The target was the MepB protein from Bacteroidota, possibly a single domain of it: MLLKNLTGRILSVLQTALDLVYSPMGYQMYNLQTEDEGREYDACTFKLNTLKIKHRTAKVTPTKTGRFVSIWKRNEAGITTPFTDQDEFDLLIISVNDAERSGQFIFPKAILAHHKIIAANGIAGKRGIRVYAPWDVAANKQAAKTQKWQVTYFLQIDMNGSTDLATAGKLIGDEIK

The starting design was a 75-residue minibinder: MSEEEFKKFFEKFIELAEEYGIYIDLDDFDDDEDFLLVLLDMLSSGAKNKKAKKAKNAFEEFEYYAKKYFEERKQ

Backbone model:
């Protein structure tokens, strides 16, 4: 396990997910690379076996329910841009934490493209999104609609007991990609 | 802050953002708050990398006005 050169929040988030989800599922995490541009959102990449993961931690914001996460990159010209369906990753994992509850959204690339979060099929992607955990109270109809589809990709991580590894297997998949 | 004042403030920081390779399109966002959050993240990242006094001052100014904008729109 190669988490020893991380400090602070990102270490805690990744170690928790590794101990309670990925390792019990039989996945190995490696090729961990943190990203300086995106440290406020714990930006990093790693692999779970053959799966290529982009990771962020979403943040509580002052005026709206749910959490916000930035999901941008720089292209070869050094210009900021959304991710695209041509970028090499399988899953975007977005960690959510508060004092009592935590979990991860596990979004396959195809689902991000379907919801126009990444650039695909001539449609521009986004540089940031809101995520709504199952326990968030949606403030309006649009937020509730967004929450409804997002929670089908959410894994709650239970610090006091067993995380639902059957659900984890469905969301991360059987690793054969 | 009025919408007009915010637009002028915003245009100033788009020009600054381009100095740091930040090109951002309003059509990428459904919401002004989300746009401001992304821009704040991009500018703070650029300011850390450049260390120029001009970048630091501009980031502090942007952060100040963004906080005022959010306080005026608390739900």
């Amino acid at each position: 396990m190669l988490l020893k050169n991380l400090t602070g929040r990102i270490l805690s988030v990744l170690q928790t997910a590794l101990d309670l989800v990925y390792s019990p599922m039989g996945y190995q995490m490696y090729n961990l690379q943190t990203e300086d541009e995106g440290r406020e959102y714990d930006a990093c990449t790693f692999k779970l076996n053959t799966l290529k993961i982009k990771h962020r931690t979403a943040k509580v914001t002052p005026t709206k329910t749910g959490r916000f996460v930035s999901i941008w990159k720089r292209n070869e010209a050094g210009i900021t841009t959304p991710f695209t369906d041509q970028d090499e990753f399988d899953l975007l994992i977005i960690s959510v934490n508060d004092a009592e509850r935590s979990g991860q959204f596990i979004f396959p690339k195809a689902i991000l493209a379907h919801h126009k979060i990444i650039a695909a099929n001539g449609i521009a992607g986004k540089r940031g999104i809101r995520v709504y955990a199952p326990w968030d109270v949606a403030a309006n109809k649009q937020a509730a609609k967004t929450q409804k589809w997002q929670v089908t990709y959410f894994l709650q991580i239970d610090m006091n007991g067993s995380t639902d590894l059957a659900t984890a297997g469905k969301l991360i998949g059987d690793e054969i990609k | 802050m009025s919408e007009e004042e915010f637009k002028k403030f915003f245009e100033k920081f788009i020009e600054l953002a381009e100095e740091y390779g930040i090109y951002i399109d309003l059509d990428d966002f459904d919401d002004d708050e989300d746009f401001l959050l992304v821009l704040l993240d991009m500018l703070s990242s650029g300011a850390k990398n450049k260390k120029a006094k001009k970048a630091k001052n501009a980031f502090e100014e942007f952060e100040y006005y963004a906080k005022k904008y959010f306080e005026e729109r608390k739900q």

The site centred on target strands bearing F68, S70, T80 and R130, flanked by loops bearing E37, K64, W72 and R127. The binder met it mainly with its second helix and the preceding loop. All structures and outcomes here came from computer prediction, not from experiment. Each mutant was compared with the working design, the best so far, and every swap was in the binder.

## Mutant 1

The loop received I to R at position 22, D to E at 28 and F to Y at 29. D28 had formed a salt bridge with target R127, while the others only grazed the target. The mutant was predicted to bind more weakly. It had no reliable pose, leaving the cause unclear.

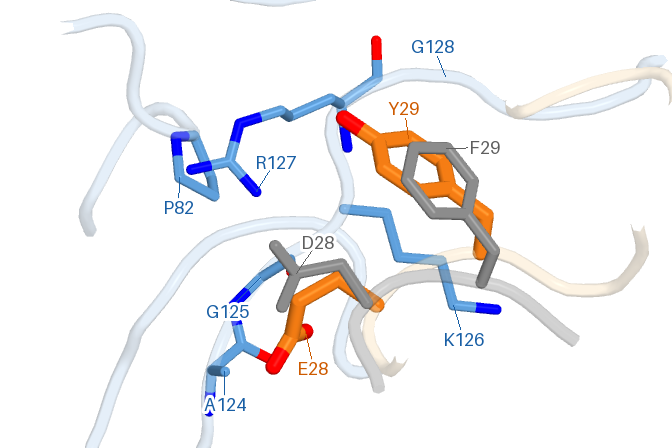
D28E and F29Y, overlaid on the earlier pose near target K126, R127 and G128, with old side chains gray, new ones orange and target residues blue. Throughout, dashed lines are the polar contacts of just the one model drawn; the text counts only contacts that most of the models share.

## Mutant 2

Helix 2 took L to W at position 37 and D to L at 41. L37 had rested on target T61 and F68, and D41 had hydrogen-bonded to target S70 and W72. The pair was predicted to impair binding. No dependable pose emerged, but leucine cannot make those side-chain hydrogen bonds, and tryptophan may have been too bulky.

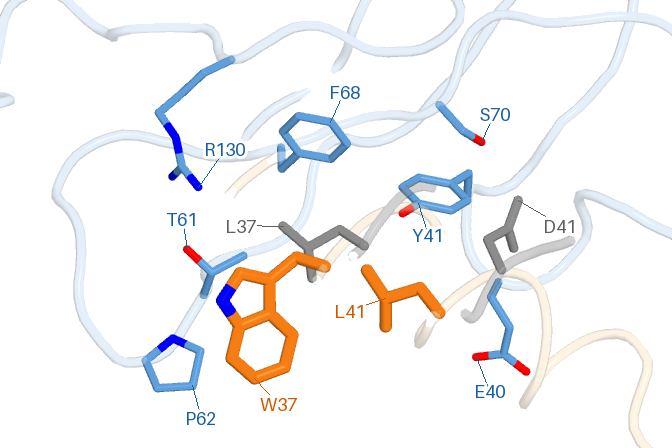
D41L and L37W near target T61, F68 and S70.

## Mutant 3

The swaps were F to Q at position 29, which had brushed target R127 and G128, and K to F at 50, which had no stable contact. Predicted binding tightened, and both were kept. Q29 lay against target F68 and G128, hydrogen-bonding to the latter's backbone, and binder D28 gained a bond to target R127's backbone. An amide probably suited this exposed backbone better than a ring, though it was not tested alone.

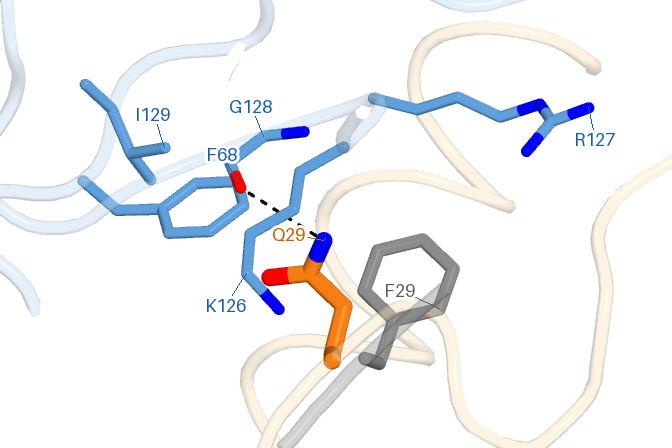
F29Q beside target F68, R127 and G128.

## Mutant 4

This mutant combined D to T at position 41, the partner of target S70 and W72, with G to E at 46, which had skimmed target E37 and R74. It was predicted to bind much more weakly and could not be placed confidently. Threonine may have been a poor substitute for the carboxylate, or glutamate may have crowded the space glycine left.

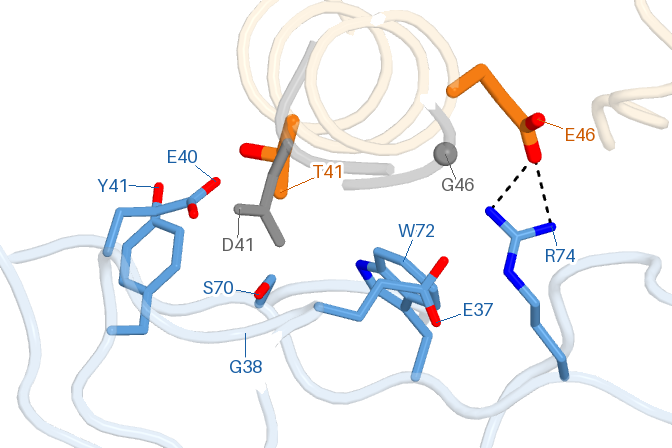
D41T and G46E near target E37, S70, W72 and R74.

## Mutant 5

Here the swaps were E to R at position 18, L to K at 40 and N to K at 49. Only N49 had reached the target, lightly, at D36 and E37. Together they were predicted to improve binding and joined the working design. R18 and K40 made no lasting contact, and K49 sat near target R74, a like charge, so the contacts did not explain the gain.

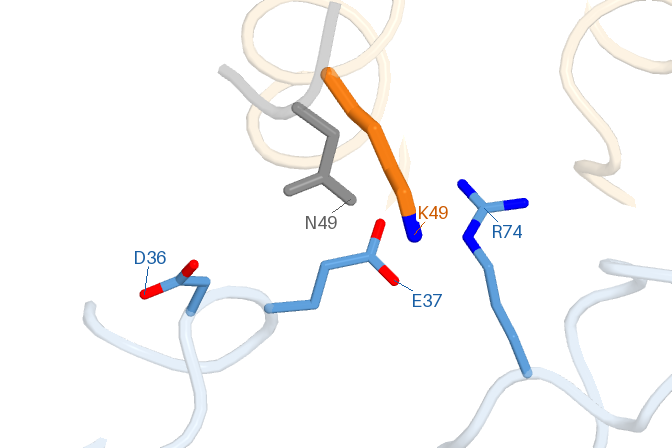
N49K near target D36, E37 and R74.

## Mutant 6

The loop took Y to Q at position 23 and D to E at 30. Y23 had leaned on target I79 and made backbone hydrogen bonds with T80 and R127, while D30 had paired with target K126. The mutant was predicted to bind more tightly and was carried forward. Q23 preserved tyrosine's contacts, suggesting the ring was dispensable. E30 lost the salt bridge, but binder D28 and Q29 settled against target R127 and G128, perhaps compensating.

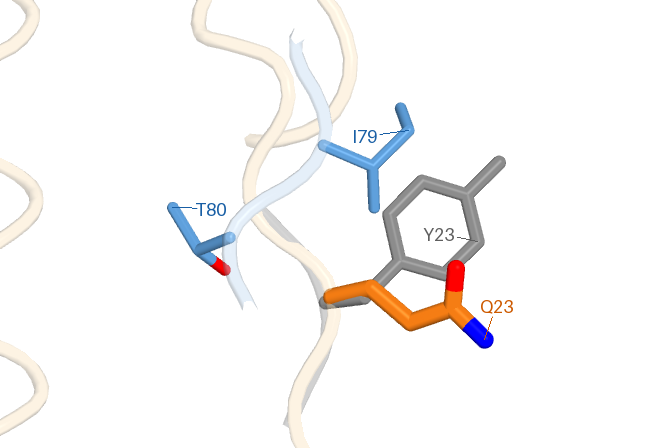
Y23Q beside target I79 and T80.

## Mutant 7

D to Q at position 28 and D to Y at 34 replaced the salt-bridge partners of target R127 and R130, respectively. Predicted binding weakened sharply. There was no trustworthy pose, but removing negative charge opposite these arginines was a plausible cause.

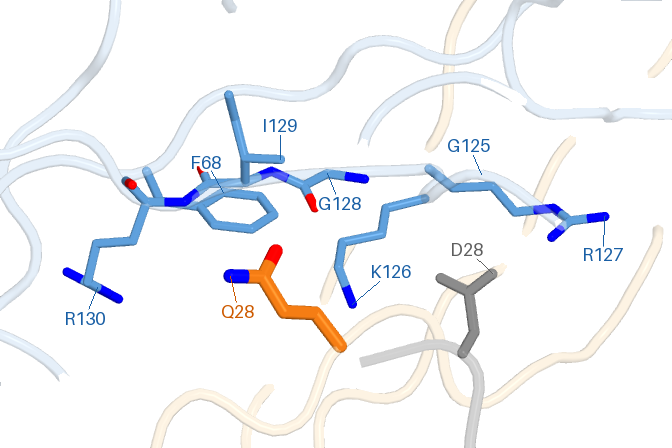
D28Q, overlaid on the earlier pose near target R127 and R130.

## Mutant 8

Q to E at position 23 came with S to D at 45. Q23 had lain on target I79, and S45 on target E37 and W72. This was predicted to impair binding severely. E23 lost I79 and the backbone bond to target R127, while D45 only brushed target E37 and R74. A charge may fit poorly beside hydrophobic I79, although either swap could have contributed.

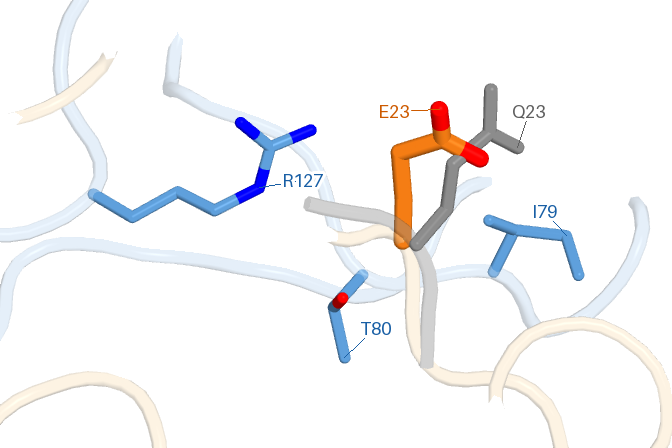
Q23E near target I79, T80 and R127.

## Mutant 9

The swaps were I to R at position 24, E to Q at 33 and K to R at 49. On the target, I24 had touched R127, E33 had touched T63 and K64, and K49 had touched E37 and R74. Far weaker binding was predicted, with no credible pose. Repulsion between binder R24 and target R127 was one possibility.

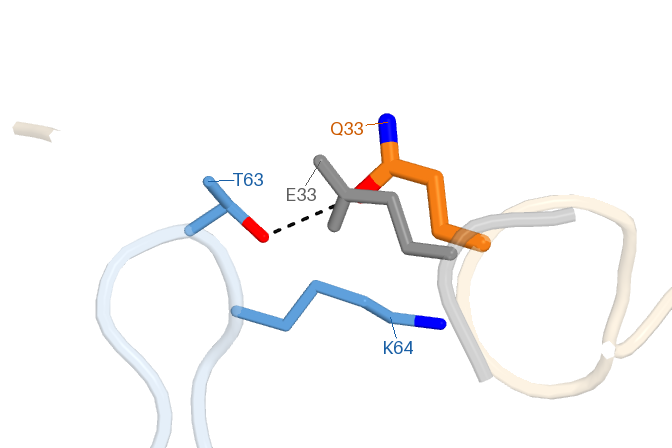
E33Q beside target T63 and K64.

## Mutant 10

I to L at position 24, which had rested on target R127, accompanied K to R at 48, then without a stable contact. The mutant was predicted to bind more weakly. R48 formed a salt bridge with target D36, but L24 scarcely reached target R127, and binder D28 lost its bond to that residue's backbone. The looser loop may have outweighed the new bridge.

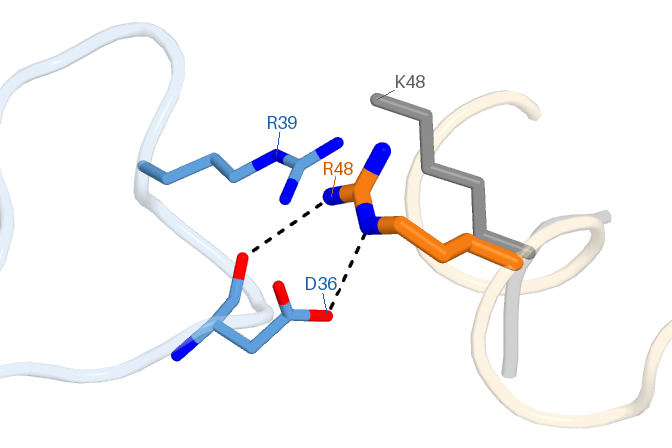
K48R beside target D36 and R39.

## Mutant 11

This mutant paired I to P at position 24, the neighbour of target R127, with S to D at 45, next to target E37 and W72. Binding was predicted to be much weaker. D45 kept serine's neighbours and bonded to target G38's backbone, but P24 lost contact, and binder D41 lost its bond to target W72. Proline's rigid ring may have distorted the loop.

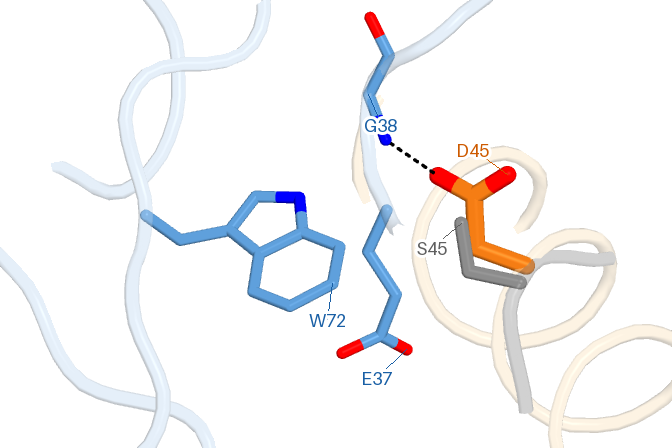
S45D near target E37, G38 and W72.

## Mutant 12

Q to K at position 23 and D to A at 28 altered residues that had both hydrogen-bonded to target R127. They were predicted to impair binding greatly. K23 still lay on target I79, but both positions let go of R127, as did binder I24. Losing the aspartate's salt bridge while adding a positive charge nearby probably loosened the loop.

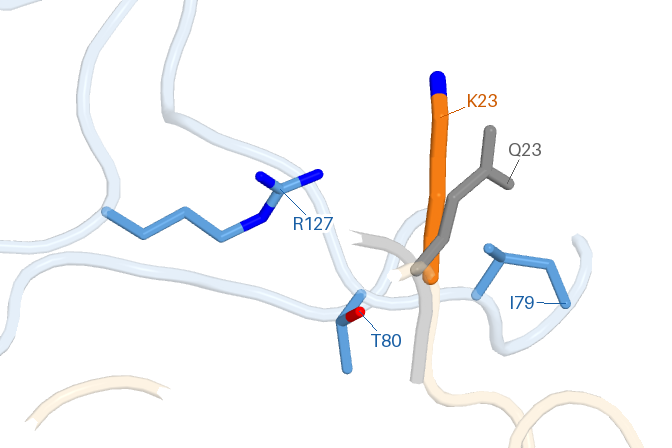
Q23K near target I79, T80 and R127.

## Mutant 13

S to D at position 45, beside target E37 and W72, was now combined with K to R at 48, which lacked a stable partner. Tighter binding was predicted, and both swaps were kept. D45 formed a salt bridge with target R74, R48 bonded to target D36's backbone, and binder K49 paired with target E37. These matched charges probably helped. The earlier losses with these swaps may have come from their companions at positions 23 and 24, or each may have needed the other.

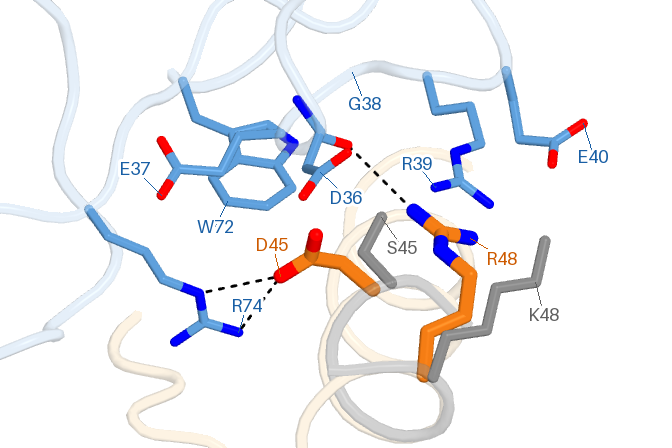
S45D and K48R near target D36, R39, W72 and R74.

## Mutant 14

The swaps were I to D at position 24, which had lain against target R127, and K to E at 49, which had paired with target E37. The mutant was predicted to bind far more weakly. Its pose was uncertain, but it had given up a hydrophobic side chain and could have set one acid against another.

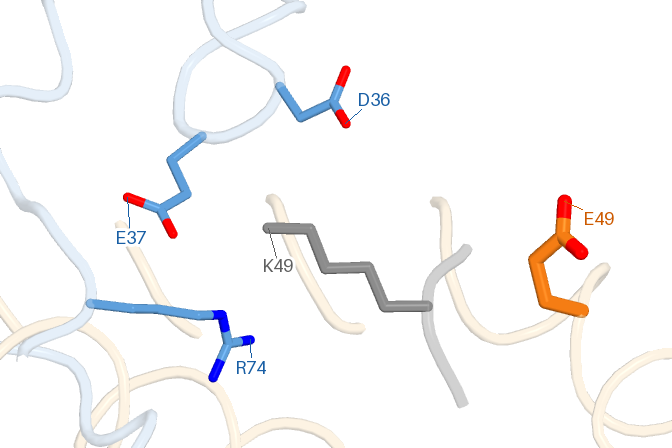
K49E, overlaid on the earlier pose near target D36, E37 and R74.

## Mutant 15

D to H at position 45 replaced the salt-bridge partner of target R74, and G to D at 46 changed a residue just within R74's reach. Predicted binding fell steeply. The binder shifted, H45 lay on target E37, D46 made no stable contact, and binder G21 lost its backbone pairing with target T80. Losing the bridge may have allowed this slip.

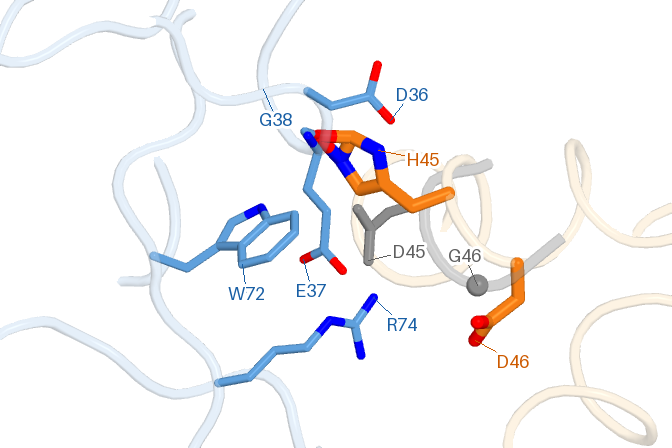
D45H and G46D near target E37, W72 and R74.

## Mutant 16

D to E at position 45, again the partner of target R74, came with F to Q at 50, which had grazed R74. These were predicted to impair binding substantially. E45 lost the bridge and approached the like charge of target E37, while Q50 lost contact. Side-chain length seemed to matter as well as charge, though the swaps were not separated.

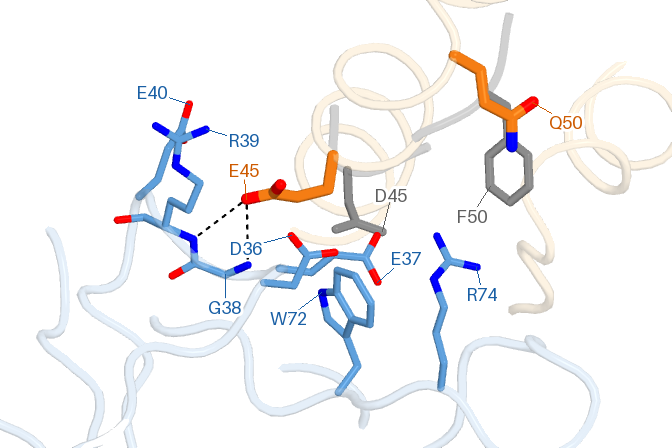
D45E and F50Q near target E37, W72 and R74.

## Mutant 17

This mutant carried D to H at position 31 and M to W at 42. D31 had paired with target K64, and M42 had nestled among target W72, T80 and R127. Much weaker binding was predicted. H31 lost contact, W42 reached target F68 and S70, and the binder moved, pulling its I24 and D28 off target R127. The larger ring may have wedged it aside.

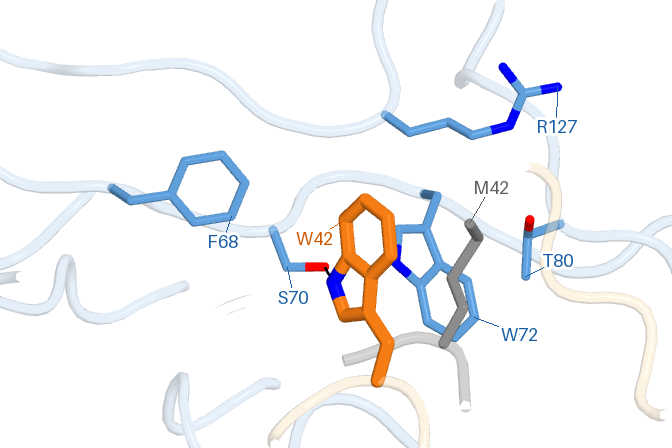
M42W among target F68, S70, W72, T80 and R127.

## Mutant 18

The swaps were I to V at position 24, E to L at 30 and D to A at 41. I24 had touched target R127, E30 had skimmed target K126 and Q142, and D41 had bonded to target S70 and W72. The mutant was predicted to bind much more weakly, with no reliable pose. Alanine's inability to make those bonds was a likely contributor.

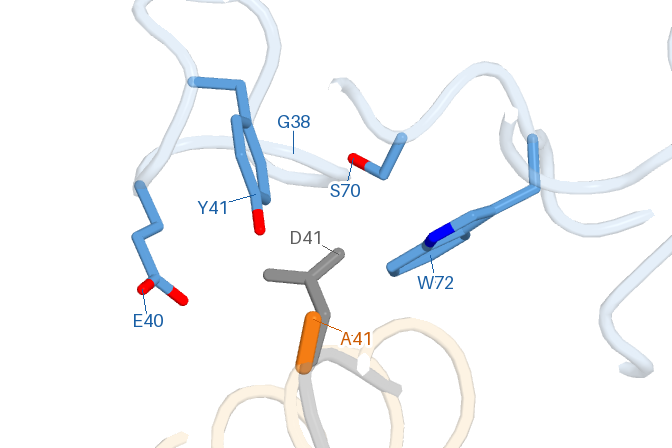
D41A near target Y41, S70 and W72.

## What the target wants

The best design was mutant 13, which also carried the swaps of mutants 3, 5 and 6. It had a confidently modelled interface and was predicted to bind far more tightly than the start.

Its sequence was: MSEEEFKKFFEKFIELAREYGIQIDLDDQEDDEDFLLVLKDMLSDGARKFKAKKAKNAFEEFEYYAKKYFEERKQ

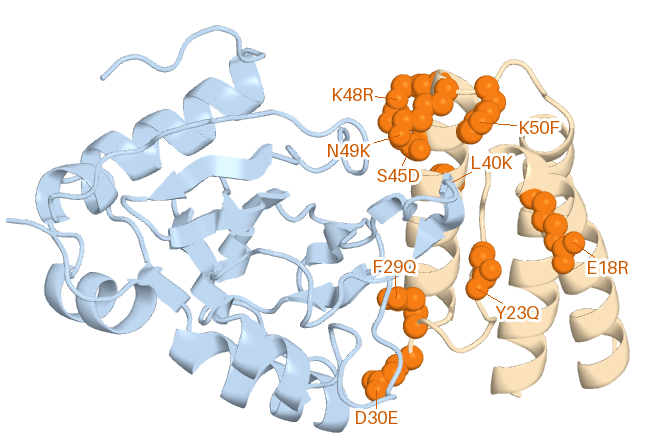
The whole final complex, with the target pale blue, the binder pale orange and side chains that differ from the start as orange spheres.

Because swaps always came in groups, these preferences are inferences. In the binder's loop, the predictions favored a neutral residue at 23 against target I79, backbone pairing with target T80, and glutamine at 29 for target G128's backbone. Target R127 was best served by isoleucine at 24 and aspartate at 28.

Elsewhere they favored acids at binder positions 31, 33 and 34, facing target K64, T63 and R130, and moderately sized hydrophobic residues at 37, 38 and 42 over target F68 and W72. They also favored aspartate at 41 for target S70 and W72, aspartate at 45 for target R74, and basic residues at 48 and 49 near target D36 and E37.

The predictions argued against replacing binder I24, D28 or D41, and against a charge at 23, tryptophan at 37 or 42, or an acid at 46. Even swapping aspartate for the slightly longer glutamate, at 28 or 45, appeared only in mutants predicted to bind more weakly.